Designing a minibinder against an HTH arsR-type domain-containing protein

The target is an HTH arsR-type domain-containing protein from unclassified Candidatus Aminicenantes.

Target sequence: MKKSMRPYVQSARKLKAMGHPARLGLLAELARSERCVGRLQGCLKLPQPHVSQSLKVLKAAGIVDGRRDKNRVCYRIVDPQVLRILRILKVKESLS

Starting binder sequence: EDLEEEIEALIEALDAEAAEMELDDEQKEAVKELKREIREAAKEWKEFYREFGEDFGEIYKELAKLFAELVKAVIKLFIEDLKKLR

Here is the predicted structure of the unmutated complex.
């Protein structure tokens, strides 16, 4: 229905988007700063198809946005609620 | 670590808090949906570990802890949002 009037409905949607192992790992890295795809693969040691699929899901959910930086695509978290959730979690500064 | 046990305990805490609130039908359905999504996510974590666990051993353990904290934070915000709409 309306995305802005029912914040408790959005909680389940955010959990669905964030709650997958690959996606949560990517979000933990992105919580520190904008990251490009090559760096995300290296830091998380995830298979490339999982990184690409996970970023696609997060972008479709409006959680991250990608921008082209020359030959690369770099992502940042753009959803303020997601950023607040990650700060509550005391996300580790680095996974690698 | 048994992520499913920890997740079910968090779901039980959600149920206990919701039971003390006078929720309308829409709010009750939202509780059901959140519980369903939490359980579904936990299943995906087990499947991911089964498929990739040898490659991600230590990373998986840290991410599983982070997932449990995510569930706690989402439940906390969900309950706060319900209280605002009273």
């Amino acid at each position: 229905m309306k995305k802005s009037m029912r914040p408790y409905v959005q909680s389940a949607r955010k959990l669905k988007a964030m709650g997958h192992p690959a996606r949560l790992g990517l979000l933990a890295e992105l919580a520190r700063s904008e990251r490009c795809v090559g760096r995300l693969q290296g830091c998380l040691k995830l298979p490339q198809p999982h990184v690409s699929q996970s970023l696609k899901v997060l972008k479709a959910a409006g959680i991250v946005d990608g921008r082209r930086d020359k030959n690369r695509v770099c992502y940042r978290i753009v959803d303020p609620q997601v950023l607040r959730i990650l700060r509550i979690l005391k996300v580790k500064e680095s996974l690698s | 670590e048994d992520l499913e046990e920890e997740i079910e305990a968090l779901i039980e805490a959600l149920d206990a808090e919701a039971a003390e609130m006078e929720l309308d039908d829409e709010q009750k359905e939202a509780v059901k949906e959140l519980k369903r999504e939490i359980r579904e996510a936990a299943k995906e974590w087990k499947e991911f570990y089964r498929e990739f666990g040898e490659d991600f051993g230590e990373i998986y353990k840290e991410l599983a802890k982070l997932f449990a904290e995510l569930v706690k934070a989402v439940i906390k915000l969900f309950i706060e949002d319900l209280k605002k709409l009273r």

All structures and binding effects described here are computed predictions that experiments would have to confirm.

The first step, Y49→G + F56→W, is predicted to strengthen binding. Binder position 56, in the second helix, touches target L46 as a phenylalanine. Tryptophan keeps that contact, reaches target P21 and forms a hydrogen bond to the backbone of target L44, something a phenylalanine ring cannot do. Position 49 has no lasting contact with the target as either residue. W56 is therefore the likelier source of the gain, although the two mutations are not tested apart. Both enter the running best.

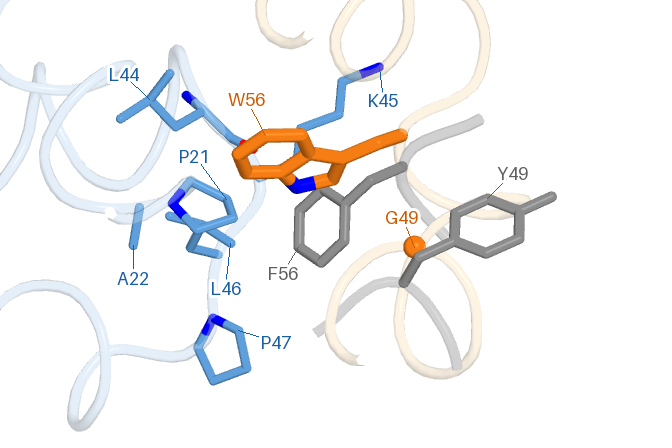
F56→W and Y49→G near target P21, L44 and L46, with old side chains in gray, new ones in orange and target residues in blue. Throughout, dashed lines are the polar contacts of just the one model drawn; some don't hold up in repeat predictions, and the text doesn't count them.

Next, L66→A gives a poorer predicted binder. From the binder's third helix, L66 rests against target L24 and L89, whereas alanine only grazes them and nearby V91. A methyl group is probably too short to fill this hydrophobic space, and the leucine stays.

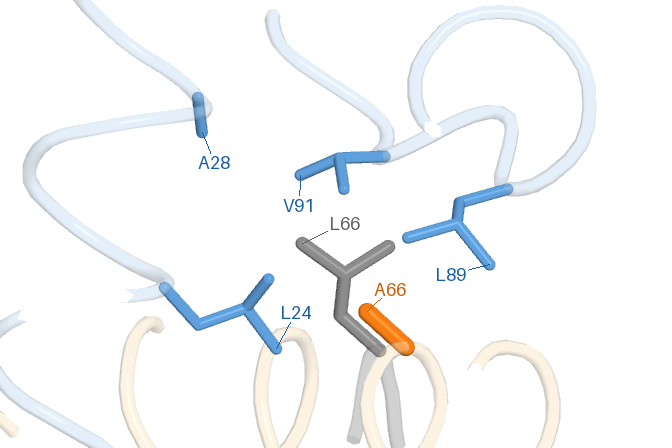
L66→A beside target L24, L89 and V91.

The pair V74→F + D81→M is predicted to impair binding. In the third helix, V74 hardly reaches the target, while phenylalanine meets target S11, K14, L15, M18 and I85. Binder M81 keeps the aspartate's contact with target Y8 and adds a backbone hydrogen bond to it, but loses target P7. Binder Q27 also shifts from target Y8 to M5, and binder L34 leaves target S11. With gains and losses mixed, the contacts do not clearly explain the result. The pair is not kept.

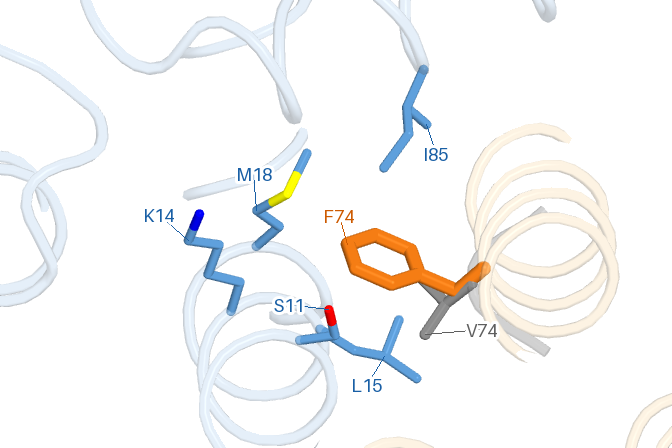
V74→F among target S11, K14, L15, M18 and I85.

With L77→Y, binding is predicted to weaken. Binder L77 lies against target I85. Tyrosine preserves this contact and adds a hydrogen bond to target R84, while binder L34 again loses target S11. The larger, more polar ring may fit less comfortably, but the contacts offer no firm reason. L77 remains.

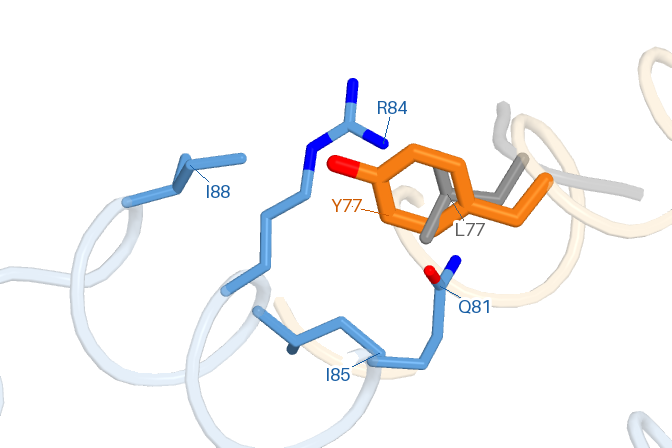
L77→Y near target Q81, R84, I85 and I88.

Q27→Y + D81→L makes a much poorer predicted binder. Binder position 27 trades target Y8 for M5, and position 81 keeps Y8 but trades P7 for M5. Binder L82 loses its hold on Y8 as well. The cluster around this target tyrosine seems to loosen, though neither mutation can be blamed alone, and both are discarded.

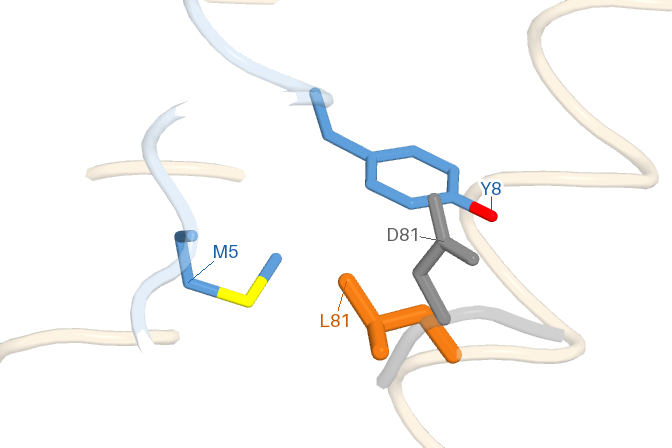
D81→L near target M5 and Y8, with the old binder laid onto the new pose.

The following step, E33→L + A41→N + E62→R + V74→F, is predicted to improve binding. Binder A41 only brushes target G19, but asparagine sits against it and uses its amide to form a hydrogen bond with the backbone of target K16. R62 makes a salt bridge with target E93, where the like-charged glutamate had no stable partner. F74 again spans target S11, K14, L15, M18 and I85, while L33 remains as marginal to target A12 as E33 was. Binder E40 also gains a salt bridge with target K16.

The credit cannot be divided, but F74 has now appeared in both a poorer and a better predicted binder, which shows the risk of judging one mutation from a group. All four are carried forward.

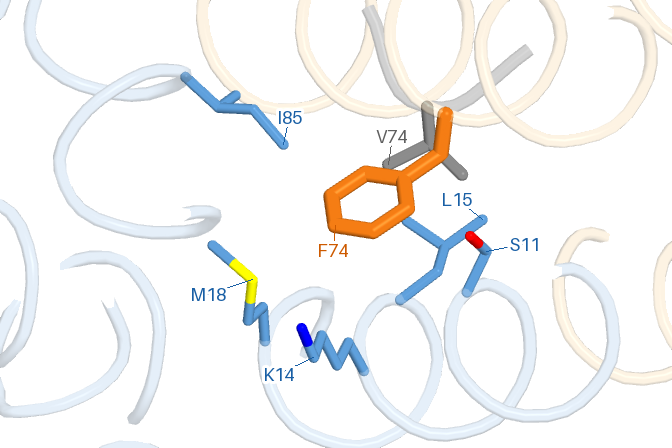
V74→F beside target S11, K14, L15, M18 and I85.

E44→D leaves predicted binding about the same. The binder's glutamate forms a salt bridge with target K16 and touches target H20, and the shorter aspartate retains only H20. That bridge appears dispensable here, perhaps because binder E40 also pairs with the lysine. The running best keeps E44.

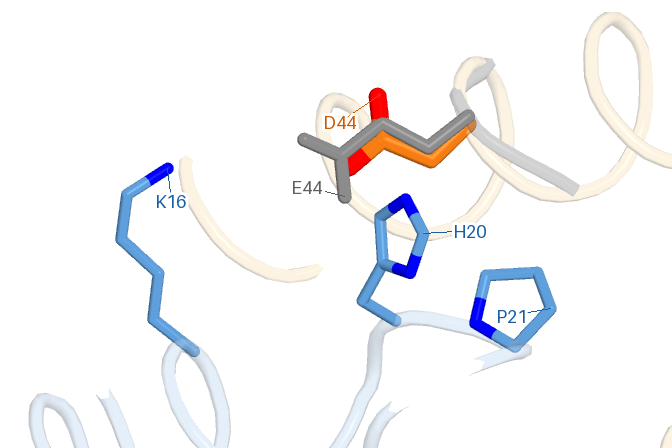
E44→D near target K16, H20 and P21.

Binding is predicted to weaken with Q27→K + E40→R + F67→S + D81→N. Binder K27 still touches target Y8, but R40 replaces the salt bridge to target K16 with a positive charge close to another. S67 is too small to reproduce the phenylalanine's contact with target G19. N81 stays against target P7 and Y8 but lacks the hydrogen bond that D81 makes to target S11 in the running best. Repulsion and lost packing are both plausible causes, and none of the four is adopted.

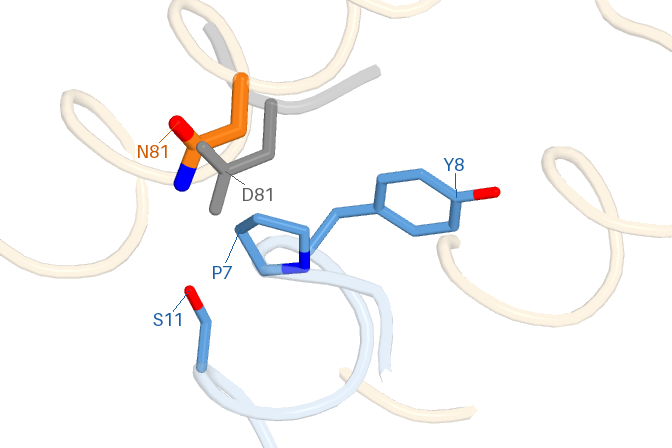
D81→N beside target P7, Y8 and S11.

The charge reversal E69→K has little effect on predicted binding. Both binder residues lean on target L89, presumably through their hydrocarbon stems, so the charge at the tip seems to matter little. E69 is retained.

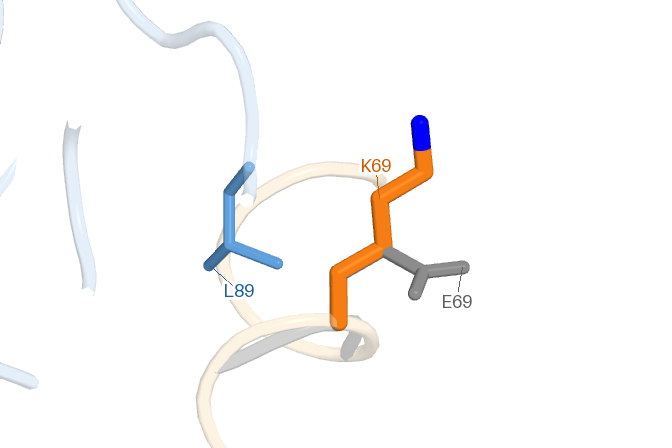
E69→K next to target L89.

For L82→I, predicted binding is essentially unchanged. Either isomer touches target Y8, suggesting that this position near the end of the binder tolerates a change in branching. The leucine stays.

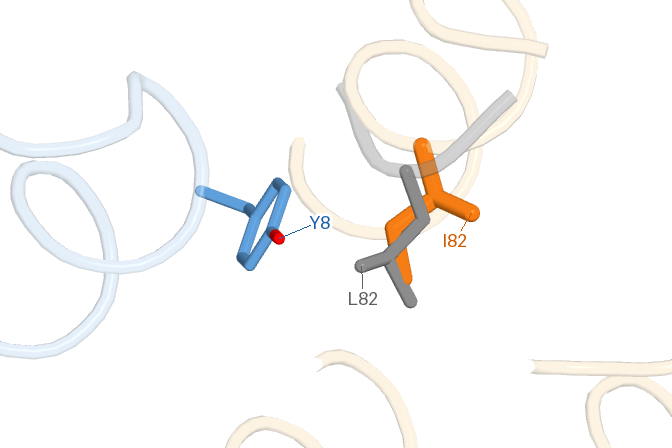
L82→I next to target Y8.

The combination E44→V + W56→E + E69→V + L77→F is predicted to impair binding severely. Binder W56 touches target L44 and L46 and bonds to the L44 backbone, whereas glutamate makes no persistent contact. V44 touches target H20 and P21 but cannot form a salt bridge to K16, and binder E40 and N41 lose their bonds to that lysine too. V69 still meets target L89, and F77 meets target Q81 and I85 as the leucine does. Removing the tryptophan and disturbing the K16 site are the likeliest costs, though neither is isolated. The whole set is dropped.

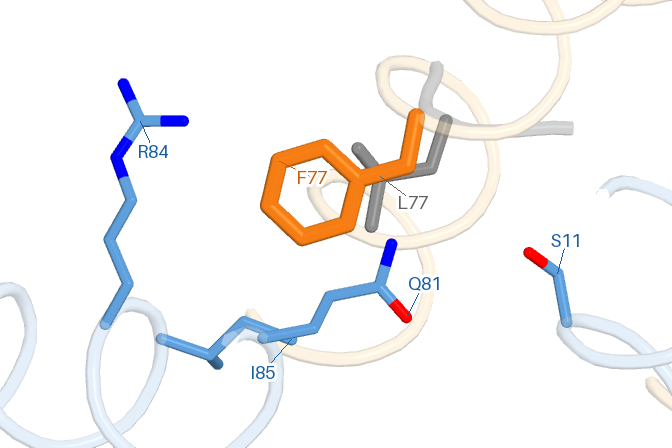
L77→F near target S11, Q81, R84 and I85.

On its own, N41→Y is predicted to weaken binding greatly. The tyrosine still forms a hydrogen bond to the backbone of target K16, but lies against target L15 and K16 instead of G19. Its binder neighbors suffer: E37 loses its contact with K16, and E40 loses its salt bridge. A bulky ring probably crowds a site where the compact asparagine fits, so N41 is kept.

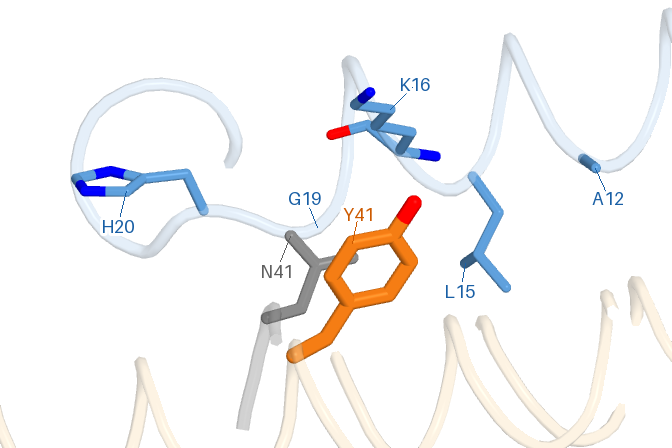
N41→Y among target L15, K16, G19 and H20.

F74→L yields a poorer predicted binder. Leucine keeps target S11, K14 and L15 and gains a backbone hydrogen bond to S11, but it no longer reaches target M18 or I85. This single substitution supports the value of F74, whose ring appears large enough to bridge the two target helices. The phenylalanine remains.

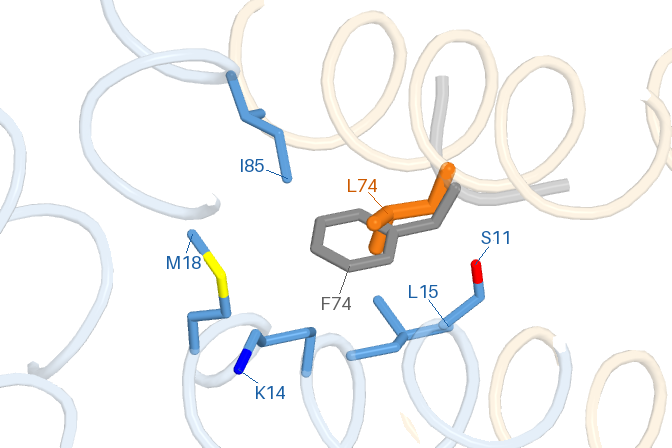
F74→L among target S11, K14, L15, M18 and I85.

Introduced alone, D81→M is predicted to strengthen binding. Methionine keeps target P7 and Y8 and exchanges the hydrogen bond to target S11 for a backbone hydrogen bond to Y8. Its flexible, nonpolar side chain may suit these two rings better than a carboxylate does. Elsewhere, binder L33 gains target V9, binder E26 moves from target R6 to K2 and M5, and binder E40 loses its salt bridge.

M81 joins the running best, which now holds the same F74 and M81 pair that was earlier predicted to impair binding. The binder has since changed at positions 33, 41 and 62, so the effect of the pair seems to depend on its background.

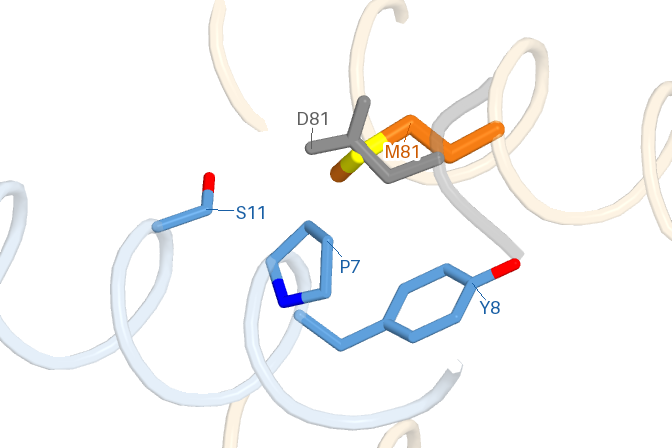
D81→M beside target P7, Y8 and S11.

A far poorer predicted binder results from D24→E + F67→G. In a binder loop, D24 forms a salt bridge with target K2 that glutamate does not reproduce. Glycine at 67 gives up the contact with target G19 and only skims target L24, while binder N41 and E44 lose their bonds to target K16. Glycine could both leave a cavity and destabilize the binder's helix. The result agrees with the step containing F67→S, although neither tests position 67 alone. Both mutations are rejected.

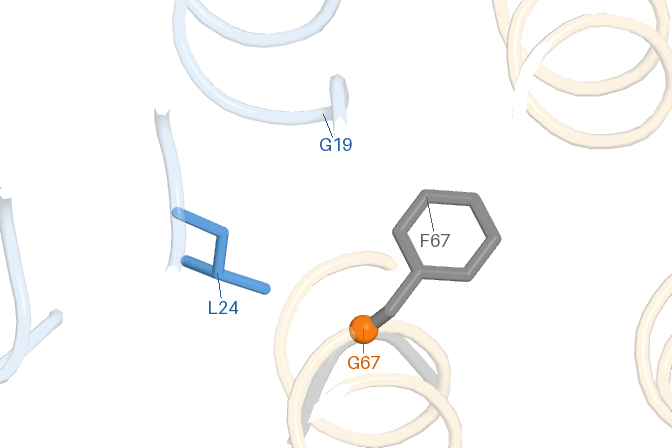
F67→G near target G19 and L24.

L33→Y neither improves nor impairs predicted binding appreciably. Tyrosine keeps the leucine's contacts with target V9 and A12 and adds a hydrogen bond to target R13, while binder E37 loses target A12. The new bond may be worth little because it competes with water. L33 stays.

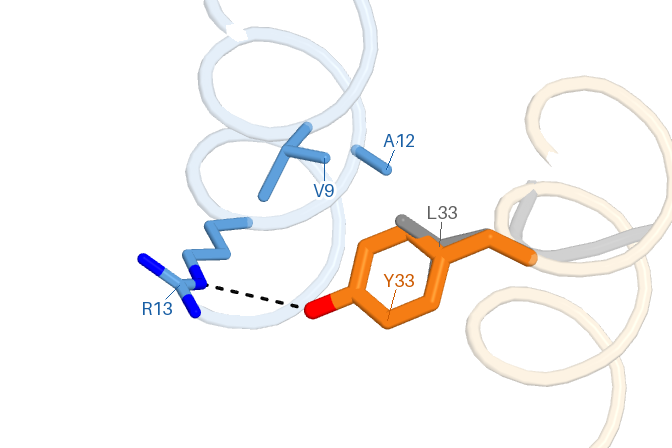
L33→Y beside target V9, A12 and R13.

Repeated on the current running best, L66→A is again predicted to weaken binding. Here the binder's leucine touches target L24, L89 and V91, all nearly out of reach for alanine. The same outcome in two backgrounds strengthens the inference that this patch needs hydrophobic bulk, and L66 is retained.

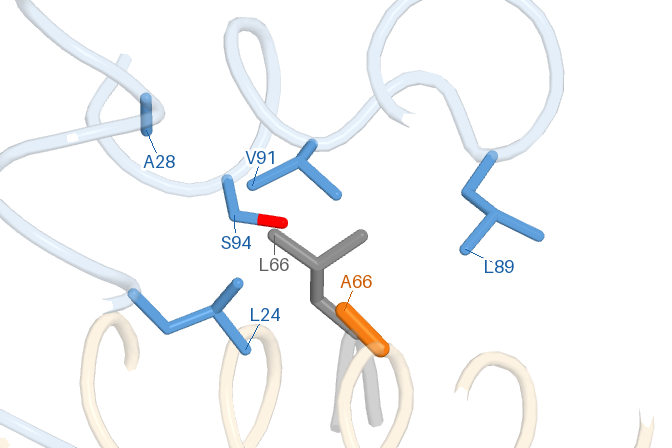
L66→A near target L24, A28, L89 and V91.

L66→F + F74→D is predicted to impair binding drastically. The modelled complex has no reliable arrangement, so new contacts cannot be assigned. Aspartate would put a charge where binder F74 meets target L15, M18 and I85, and phenylalanine might overfill the space that binder L66 occupies beside target L24 and L89. Either could contribute, and neither is carried forward.

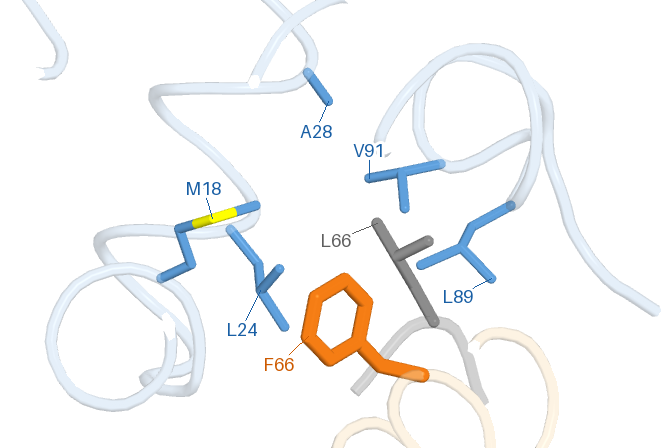
L66→F with target M18, L24, L89 and V91.

With E37→T, the design is a better predicted binder. Glutamate at this position in the binder's second helix touches target A12 and K16, while threonine touches L15 and K16. Its short, uncharged side chain carries a methyl group that may suit the leucine surface. Farther away, binder E26 forms a salt bridge with target K2 and a hydrogen bond with target S4, and binder A30 gains target M5, so the benefit may not be entirely local. T37 is kept.

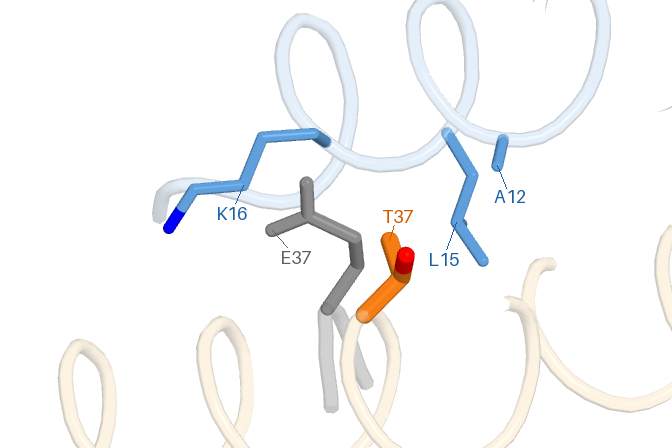
E37→T beside target A12, L15 and K16.

This last running best is the best design overall and a far better predicted binder than the start, with a confidently modelled interface. It carries E33→L + E37→T + A41→N + Y49→G + F56→W + E62→R + V74→F + D81→M.

Final binder sequence: EDLEEEIEALIEALDAEAAEMELDDEQKEAVKLLKRTIRENAKEWKEFGREFGEDWGEIYKRLAKLFAELVKAFIKLFIEMLKKLR

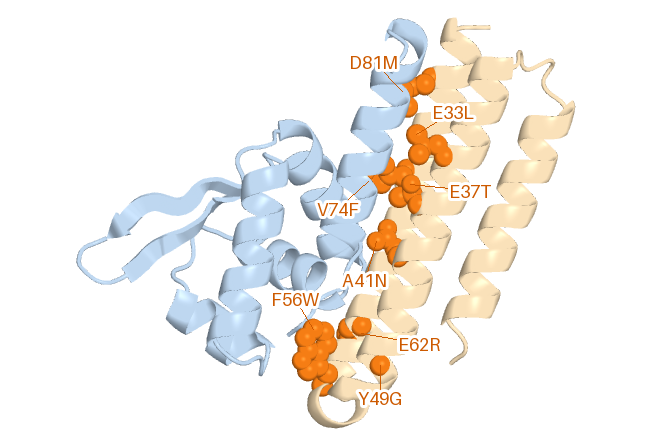
The final complex, with the target in pale blue, the binder in pale orange and side chains that differ from the start as orange spheres.

For this target, the predictions favor a largely hydrophobic face built from the binder's second and third helices. Single mutations support phenylalanine at binder position 74 to span target L15, M18 and I85, leucine at 66 against target L24 and L89, methionine at 81 against target P7 and Y8, and leucine over tyrosine at 77. Around target K16, they favor compact polar residues, with threonine at 37 and asparagine at 41. Grouped mutations give less direct support to W56 by target L44 and L46 and to F67 over target G19. Binder W45, F48 and L70 also contribute hydrophobic contacts but are never varied.

The predictions argue against shrinking binder L66 or F74 and against a bulky ring at 41. More tentatively, they disfavor very small residues at 67, acidic residues at 56 or 74, and a positive charge facing target K16. Positions 33, 44, 69 and 82 each tolerate a substitution, and an extra hydrogen bond alone is no assurance of stronger predicted binding.